Design review: a minibinder against a tail assembly chaperone

The binder covers a largely helical surface of the tail assembly chaperone, where aromatic and aliphatic side chains lie among acidic ones. It has 65 residues in three helices, and its first and third helices make most of the initial contact. Every structure here is computed, and every statement about binding is inferred from those models, with nothing measured.

Target sequence: MIEKTIAVSGKPVKFRSSAAIPRLYRAKFGRDIFKDLAKLEKSYQGKKDEDGGFPIEDLEIFENVAYIMALHADSTVPSSIEEWLDGFEMFSIYQVLPEILALWGENIKTEVTPKKGKREANEK

Starting binder: SRKKRWKKLAKKLKSISKKSMKKAKKMSKKYAEKFKKNGGGDPETAKIFALFFAYAALIAMVINQ

This is the structural model for those sequences.
């Protein structure tokens, strides 16, 4: 469980990452976070990278994840993601996305077991 | 309201150079390697997270230009 306060549009916003994110995402949106993330991979594999061919429908996942992390950290965050987003300048949440999502990456990092294949390699 | 923001952001993303997209693809490969080491060896999950983070970085770079 990792928390951090990040300035968004000059406002301090608390974000929290934990193993609960997938459950909270489903409770809030009725959707599976990993299936939504997999849509991003499908778009990438479809070679839709001509001249800025970033799929517009995939922007939703970035906003949804940021919102879930904010709601997880602070129960006073509005129950409407639209209301929450309307409190920021148009692109502000996107400017800090890497910082927000790094909290989730740090949570994954704590489960590291990098030396898996060493035993097999020593069986000569 | 969200769709209007998405359309404006997509316009900014279209105006970005092919160099930025190449950089994002490179970053995705690096993040996949990192997440594979950190995630305990589920390569499919590592790929998905790597793409997610790389695209977030691309979007942030575009907005900050």
């Amino acid at each position: 469980m990792i928390e951090k306060t990040i300035a968004v549009s000059g406002k301090p916003v608390k974000f929290r990452s934990s193993a609960a994110i997938p459950r909270l995402y489903r409770a809030k949106f009725g959707r599976d976070i990993f299936k939504d993330l997999a849509k991003l991979e499908k778009s990438y594999q479809g070679k839709k990278d001509e001249d800025g061919g970033f799929p517009i429908e995939d922007l939703e996942i970035f906003e949804n994840v940021a919102y879930i992390m904010a709601l997880h950290a602070d129960s006073t965050v509005p129950s409407s993601i639209e209301e929450w987003l309307d409190g920021f300048e148009m692109f502000s949440i996107y400017q800090v996305l890497p910082e927000i999502l790094a909290l989730w990456g740090e949570n994954i990092k704590t489960e590291v077991t990098p030396k898996k294949g060493k035993r097999e390699a020593n069986e000569k | 309201s969200r769709k209007k923001r998405w359309k404006k952001l997509a316009k900014k993303l279209k105006s970005i150079s092919k160099k930025s997209m190449k950089k994002a693809k490179k970053m995705s490969k690096k993040y996949a390697e990192k997440f594979k080491k950190n995630g305990g060896g589920d390569p499919e999950t590592a790929k998905i997270f790597a793409l997610f983070f790389a695209y977030a970085a691309l979007i942030a770079m575009v907005i900050n230009q």

Each round mutates the template, meaning the best design so far, and is compared with it. Mutated residues belong to the binder, and the partners they touch belong to the target.

Round 1. The mutations are Lys37→Gln, Glu44→Arg, Phe52→Lys and Tyr55→Asp. Lys37 has no steady partner, and Glu44 sits near the target's Glu41. Phe52 fills a pocket formed by Leu37, Leu40, Ile61, Phe62, Val65, Leu101 and Trp104, while Tyr55 rests on Leu40, Tyr44, Phe54 and Phe62. Predicted affinity is lower, and the starting design remains the template. No reliable pose emerges, plausibly because charges now replace rings on a hydrophobic surface.

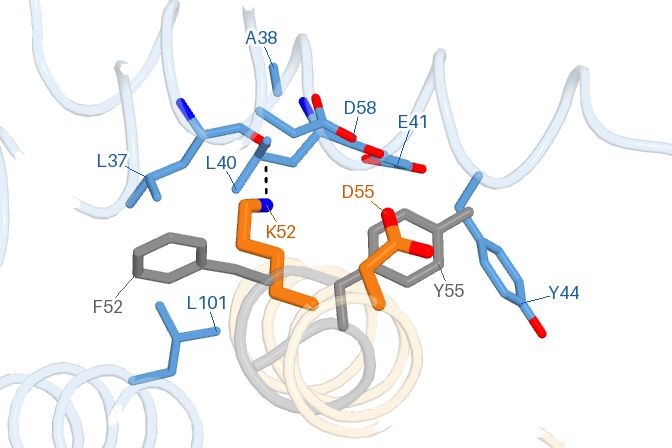
Phe52→Lys and Tyr55→Asp near the target's Leu37, Leu40, Tyr44 and Leu101, with old side chains gray, new ones orange and target residues blue. The close-ups each come from a single predicted structure, whose polar contacts are dashed; the text follows the consensus of the predictions, so the two can differ.

Round 2. Gly39→Lys changes a residue at the end of helix 2 that grazes the target's Ile108, and Gly41→Met a loop residue with no steady contact. The pair is predicted to stabilize the complex and enters the template. Met41 reaches Ile108, whereas Lys39 finds no lasting partner. Added hydrophobic cover is a likely reason, though neither mutation is tested alone.

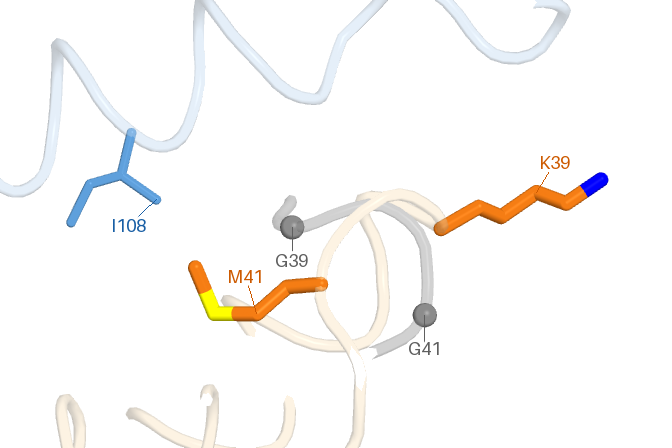
Gly39→Lys and Gly41→Met by the target's Ile108, with the old binder laid onto the new pose.

Round 3. This round combines Ser1→His, Leu9→Ile, Phe53→Asn and Asn64→Thr. Ser1 hydrogen-bonds to the target's Glu82, Leu9 lies against Leu59, Phe91 and Tyr94, Phe53 covers Leu101 and Gly105, and Asn64 touches Gln95. The variant is expected to be a weaker binder and is dropped. Ile9 and Thr64 keep their partners, but His1 loses the hydrogen bond and Asn53 only brushes the target, so these two are the likelier causes.

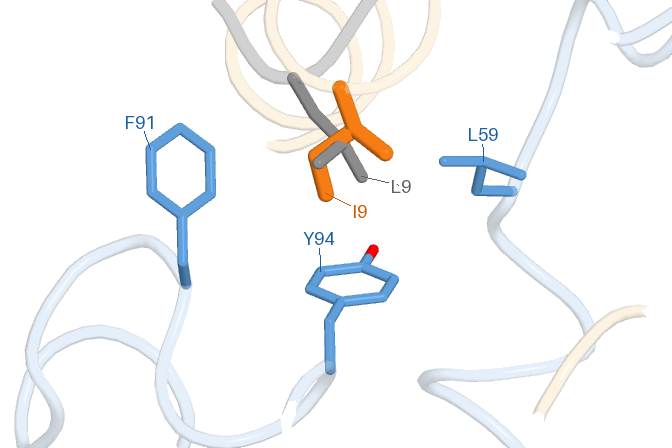
Leu9→Ile among the target's Leu59, Phe91 and Tyr94.

Round 4. Glu44→Lys, Phe53→Met and Ala56→Val all fall in helix 3. Glu44 neighbors the target's Glu41, Phe53 lies over Leu101 and Gly105, and Ala56 faces Phe62 and Leu97. Predicted affinity comes out lower, so the template stands. Lys44 forms no salt bridge, and Met53 gives up the ring's packing. Val56 adds Pro98 and Leu101, but the binder's Phe52 loses the target's Val65, suggesting that the extra bulk may prop the helix out of its seat.

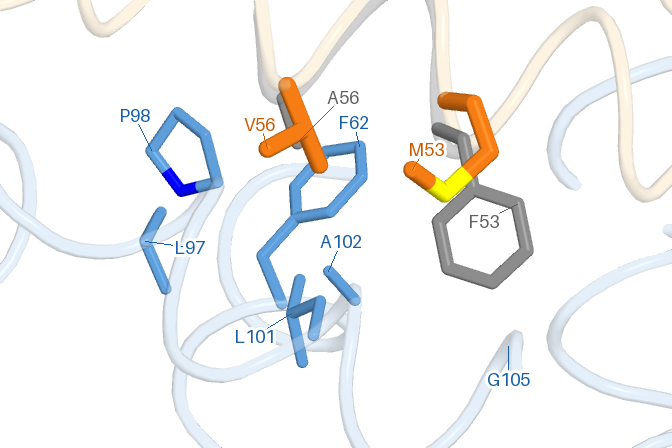
Ala56→Val and Phe53→Met by the target's Phe62, Leu97, Pro98 and Leu101.

Round 5. Ser17→Arg alters a loop residue skimming the target's Gly52, Glu44→Asn removes the charge near Glu41, and Phe52→Asn replaces the ring in the hydrophobic pocket. The set is predicted to destabilize the complex and is discarded. Arg17 and Asn44 make little or no contact. Asn52 hydrogen-bonds to the backbone of Leu37 but packs only there and on Phe62, probably a poor trade for a filled pocket.

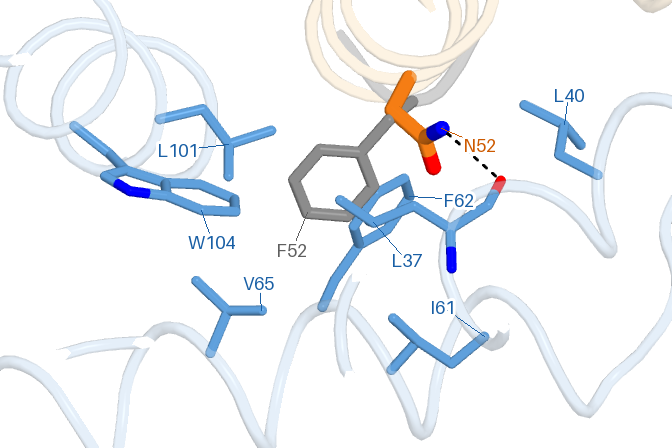
Phe52→Asn among the target's Leu37, Leu40, Phe62, Leu101 and Trp104.

Round 6. The mutations are Lys8→Arg, Leu9→Val, Ile48→Phe and Phe49→His. Lys8 touches the target's Met90, and Leu9 meets Leu59, Phe91 and Tyr94. Ile48 rests on Leu37, Ala38 and Glu41, and Phe49 on Phe34, Leu37, Trp104 and Ile108. A weaker binder is predicted, and nothing is kept. The helix 1 positions retain their partners, while Phe48 holds only Glu41 and His49 only Trp104. Uncovering Leu37 from both positions at once may be the cost.

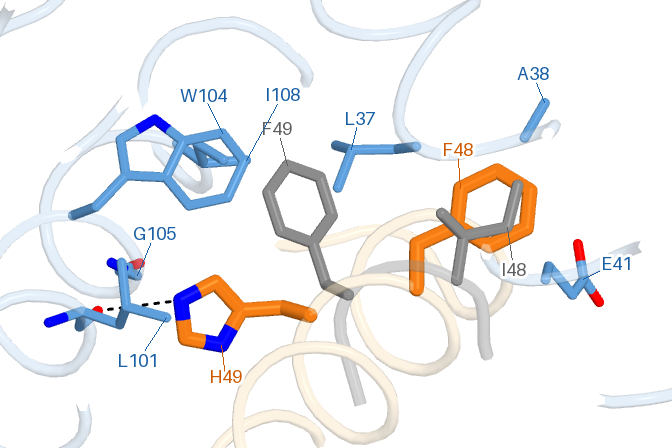
Phe49→His and Ile48→Phe near the target's Leu37, Glu41, Trp104 and Ile108.

Round 7. Ser1→Lys, Lys8→Trp, Ser17→His and Leu51→Glu come together. Ser1 bonds to the target's Glu82, Lys8 touches Met90, Ser17 skims Gly52, and Leu51 lies on Leu40, Glu41 and Tyr44. Predicted affinity is lower, leaving the template unchanged. Trp8 shifts to Phe91 and His17 settles on Gly52, but Lys1 loses the hydrogen bond. Glu51 leaves Leu40 and sets a negative charge beside Glu41, a likely source of repulsion.

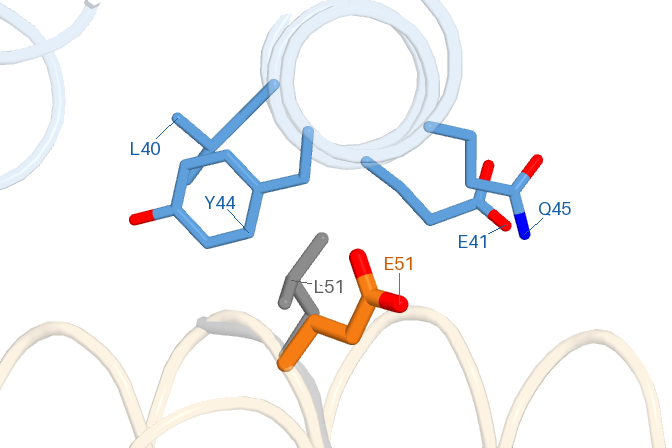
Leu51→Glu beside the target's Leu40, Glu41 and Tyr44.

Round 8. Lys8→Leu changes the contact with the target's Met90, Asp42→Ser a free loop residue, and Phe49→Met the ring against Phe34, Leu37, Trp104 and Ile108. Predicted affinity is about the same, and the template stays. Ser42 remains free and Met49 keeps only Trp104. That loss may be offset as Leu8 adds Phe91 and the binder's Thr45 picks up the target's Phe34.

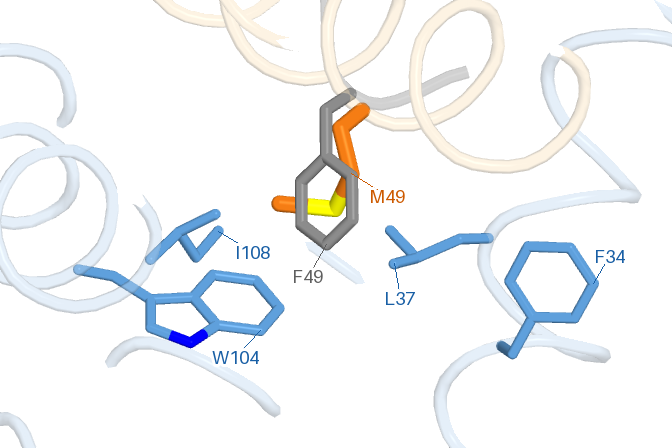
Phe49→Met by the target's Phe34, Leu37, Trp104 and Ile108.

Round 9. The mutations are Lys12→Glu, Ile48→Val, Tyr55→Arg and Ala57→Asn. Lys12 has no steady partner, and Ile48 touches the target's Leu37, Ala38 and Glu41. Tyr55 spans Leu40, Tyr44, Phe54, Pro55 and Phe62, and Ala57 grazes Pro98. The complex is predicted to be about as stable as before, so none is adopted. Glu12 reaches Phe91, Val48 keeps Leu37 and Ala38, and Asn57 meets Pro98. Arg55 lies along the aromatic rings and forms a salt bridge with Asp58, which may explain why this charge is tolerated.

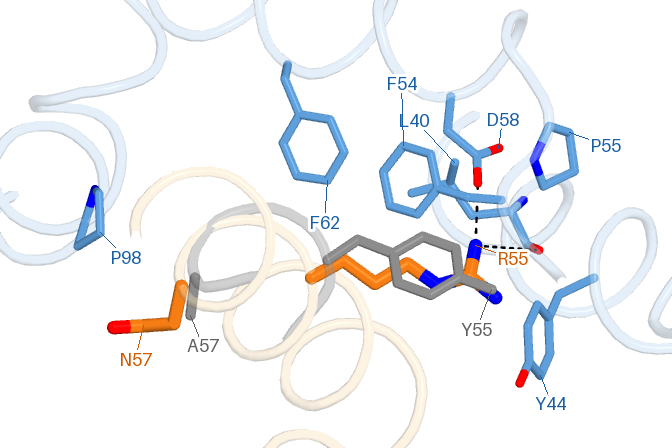
Tyr55→Arg and Ala57→Asn near the target's Tyr44, Phe54, Asp58, Phe62 and Pro98.

Round 10. Ile59→His replaces a side chain set among the target's Phe54, Phe62 and Tyr94, and Asn64→Thr one touching Gln95. Predicted affinity is far lower, and the pair is rejected. The binder no longer has a dependable pose. Since Thr64 kept its contact in round 3, the likelier cause is a polar imidazole in a site suited to an aliphatic chain.

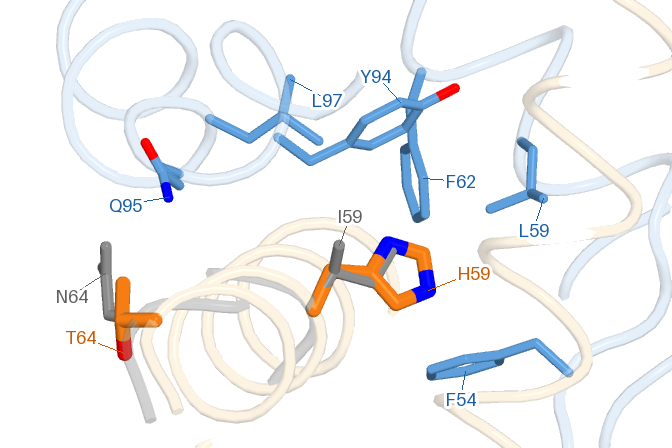
Ile59→His and Asn64→Thr near the target's Phe54, Phe62, Tyr94 and Gln95.

Round 11. Trp6→Leu, Tyr55→Leu and Ala56→Gly each shrink a side chain. Trp6 lies on the target's Leu59, Glu60 and Glu63, and hydrogen-bonds to Glu63. Tyr55 spans Leu40, Tyr44, Phe54, Pro55 and Phe62, and Ala56 faces Phe62 and Leu97. This design is expected to be a much stronger binder and becomes the template. Leu6 loses the hydrogen bond but adds Ile56, Leu55 keeps Leu40, Tyr44 and Phe54, and Gly56 makes only light contact. The binder's Arg2 and Leu13 gain the target's Glu60 and Leu59, respectively. Less bulk may let both helices seat closer, though the credit cannot be divided.

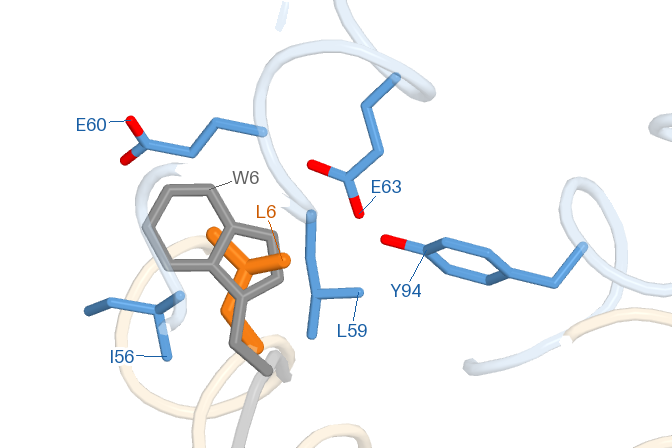
Trp6→Leu by the target's Ile56, Leu59, Glu60 and Glu63.

Round 12. Phe35→Ser changes a ring grazing the target's Gly105, Phe52→Tyr adds a hydroxyl in the hydrophobic pocket, and Ala60→Lys lengthens the residue on Pro98. The set is predicted to destabilize the complex greatly and is dropped. The pose shifts, Ser35 loses contact, and Lys60 moves to Gln95. Tyr52 gains Leu97 but loses Leu37, Ile61, Val65 and Trp104, suggesting that the pocket has no place for a hydroxyl.

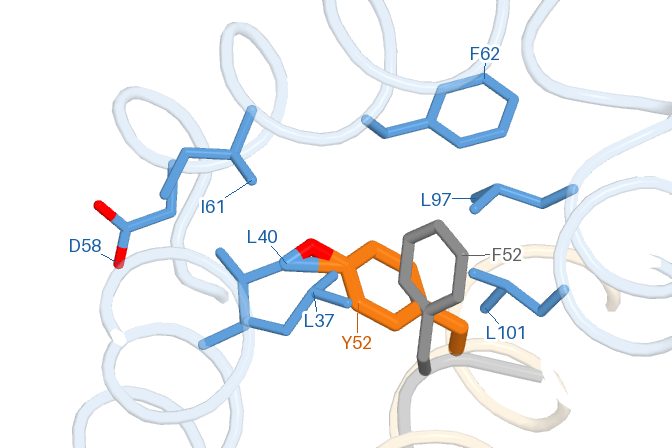
Phe52→Tyr among the target's Leu37, Leu40, Phe62 and Leu101, with the old binder laid onto the new pose.

Round 13. The mutations are Leu9→Gly, Lys22→Gly, Phe53→Ser and Leu55→Met. Leu9 touches the target's Leu59, Phe91 and Tyr94, and Lys22 touches Asp49. Phe53 covers Leu101 and Gly105, and Leu55 meets Leu40, Tyr44 and Phe54. A much weaker binder is expected, so the template holds. Gly9, Gly22 and Ser53 make little or no contact, and Met55 keeps only Phe54. Packing thins on all three helices, and the glycines may also loosen them.

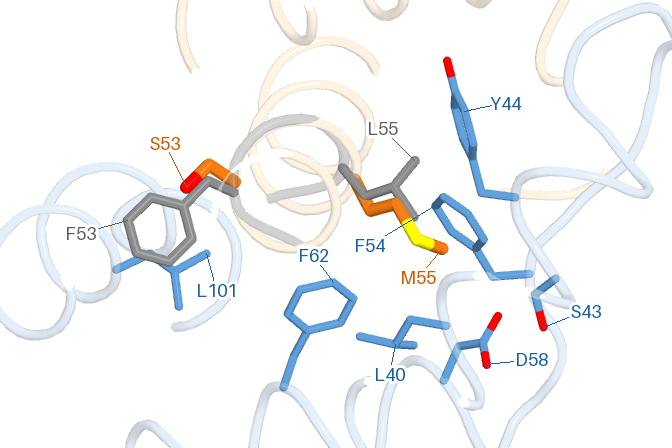
Leu55→Met and Phe53→Ser near the target's Leu40, Tyr44, Phe54 and Leu101.

Round 14. Leu13→Ala trims a residue lying on the target's Phe54 and Leu59, while Ala57→Asn and Ala60→Leu enlarge two beside Pro98. Predicted affinity is lower, and the variant is set aside. Asn57 and Leu60 both pack on Pro98, and Leu60 adds Gln95. Ala13 leaves Leu59 and scarcely reaches Phe54, a plausible cause, although the binder's Asn64 also loses its hydrogen bond to the Gln95 backbone.

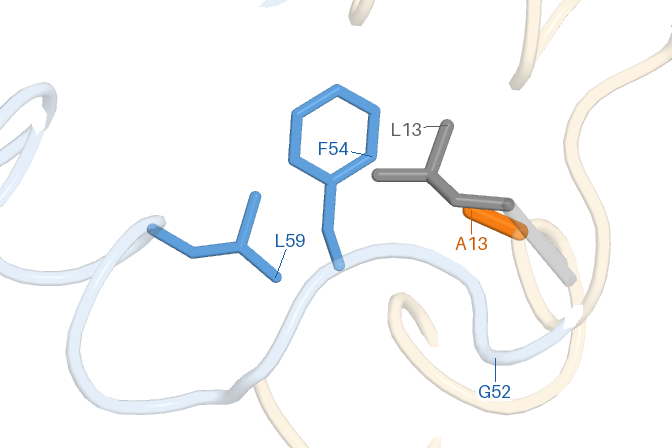
Leu13→Ala by the target's Gly52, Phe54 and Leu59.

Round 15. This round makes Leu6→Val, Leu9→Thr, Ala24→Leu and Gly40→Ala. Leu6 touches the target's Ile56, Leu59, Glu60 and Glu63, and Leu9 touches Leu59, Phe91 and Tyr94. Ala24 grazes Tyr44, and Gly40 is free. Together they are predicted to destabilize the complex, and none is retained. Leu24 packs on Tyr44 and Ala40 on Val112. Those gains may be outweighed because Val6 falls short of both glutamates and Thr9 brings a hydroxyl to its unchanged hydrophobic partners.

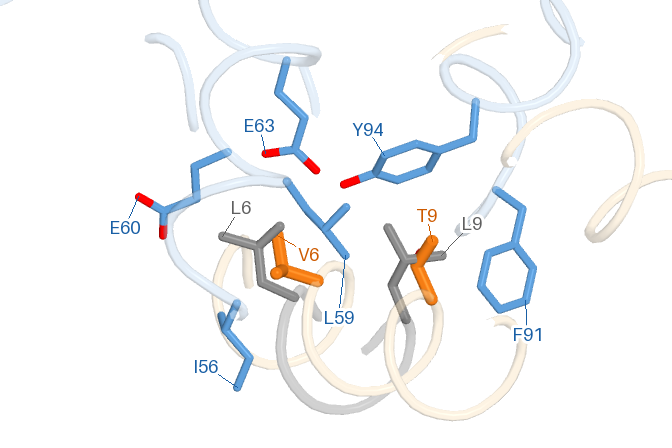
Leu6→Val and Leu9→Thr near the target's Leu59, Glu60, Glu63, Phe91 and Tyr94.

Round 16. The mutations are Lys3→His, Leu9→Ile, Leu51→Val and Ala57→Glu. Lys3 grazes the target's Ile56, Leu9 meets Leu59, Phe91 and Tyr94, Leu51 lies on Glu41 and Tyr44, and Ala57 skims Pro98. Predicted affinity is higher, and all four join the template. His3 and Val51 keep their partners, Ile9 lets go of Leu59, and Glu57 packs on Pro98. The binder's Arg5 gains a salt bridge to the target's Glu63 and contact with Tyr94, so a reseated helix 1 may contribute. Ile9 also appeared in round 3 and cannot be credited alone.

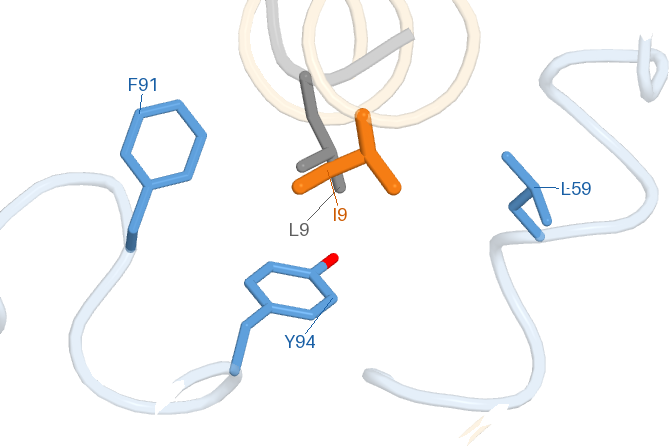
Leu9→Ile by the target's Leu59, Phe91 and Tyr94.

Round 17. Lys47→Arg changes a residue brushing the target's Glu41 and Gln45, and Ile63→Val one resting on Phe91. Predicted affinity is essentially unchanged, so the template is kept. Arg47 still only brushes Glu41. Val63 adds Tyr94 and Gln95, but the contacts do not explain why this brings no gain.

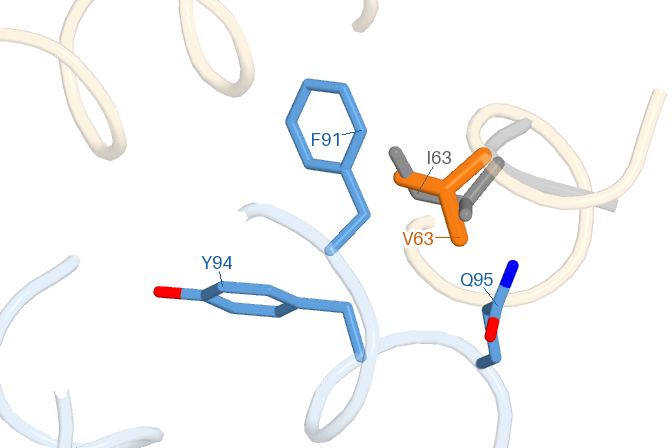
Ile63→Val by the target's Phe91, Tyr94 and Gln95.

Round 18. Met21→Trp, at a helix 2 position lying on the target's Tyr44, Lys47 and Lys48, is paired with Ile63→Val at the Phe91 contact. The variant is expected to bind about as well as the template, which stays. Val63 again adds Tyr94 and Gln95, and Trp21 trades the lysines for Phe54. Hydrogen bonds from the binder's Leu13 and Asn64 disappear, so gains and losses may cancel.

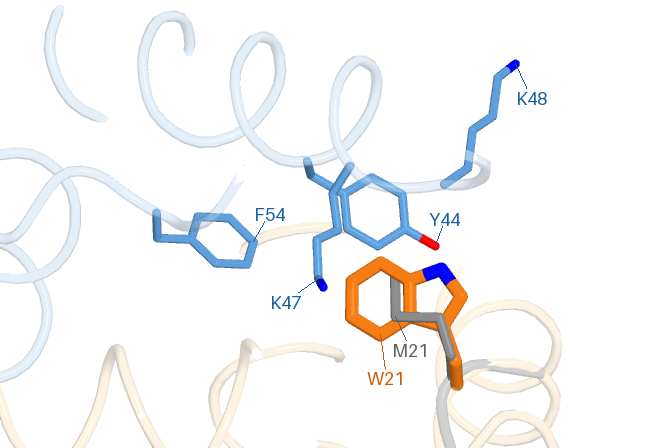
Met21→Trp near the target's Tyr44, Lys47, Lys48 and Phe54.

Round 19. Arg2→Ile and Ala10→Met both lie in helix 1. Arg2 forms a salt bridge with the target's Glu63, hydrogen-bonds to Asn64 and the Glu60 backbone, and packs on Glu82 and Leu85. Ala10 grazes Phe54 and Leu59. The pair is predicted to destabilize the complex and is not kept. Met10 packs on Phe54, Glu57 and Leu59, but Ile2 retains only Glu82. Losing the arginine's polar network probably outweighs the new packing.

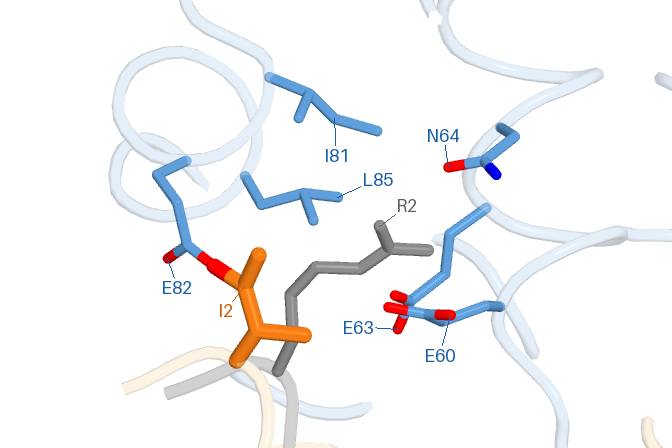
Arg2→Ile near the target's Glu60, Glu63, Asn64, Glu82 and Leu85.

The best design is the template from round 16, which also carries the mutations of rounds 2 and 11. Its predicted affinity is far higher than that of the start, and its interface is modelled with confidence.

Final binder: SRHKRLKKIAKKLKSISKKSMKKAKKMSKKYAEKFKKNKGMDPETAKIFAVFFALGELIAMVINQ

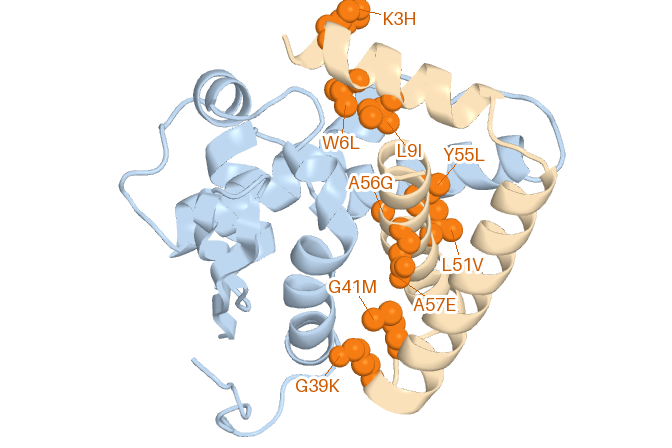
The whole final complex, with the target pale blue, the binder pale orange and side chains that differ from the start as orange spheres.

The predictions favor a hydrophobic face on binder helix 3, although no mutation is tested singly. Phe52 fills the pocket lined by the target's Leu37, Phe62 and Trp104, Phe53 covers Leu101, and Ile59 lies against Phe62 and Tyr94. Every variant replacing one of these three has lower predicted affinity. Leucine suits binder position 55, and small residues suit 56 and 60. Positions 48, 49 and 63 seem to accept some other nonpolar side chains.

On binder helix 1, the models favor Arg2 and Arg5 against the target's acidic Glu63, leucine at positions 6 and 13, and leucine or isoleucine at 9. Methionine at binder position 41 may usefully extend the interface toward the target's Ile108 and Val112.

The predictions argue against polar groups at binder positions 52, 53 and 59, acids at 51 and 55, added bulk at 56 and 60, and shortening the hydrophobic side chains at 6, 9 and 13 below the size of leucine. Extra contacts at the rim do not appear to repay losses at these positions.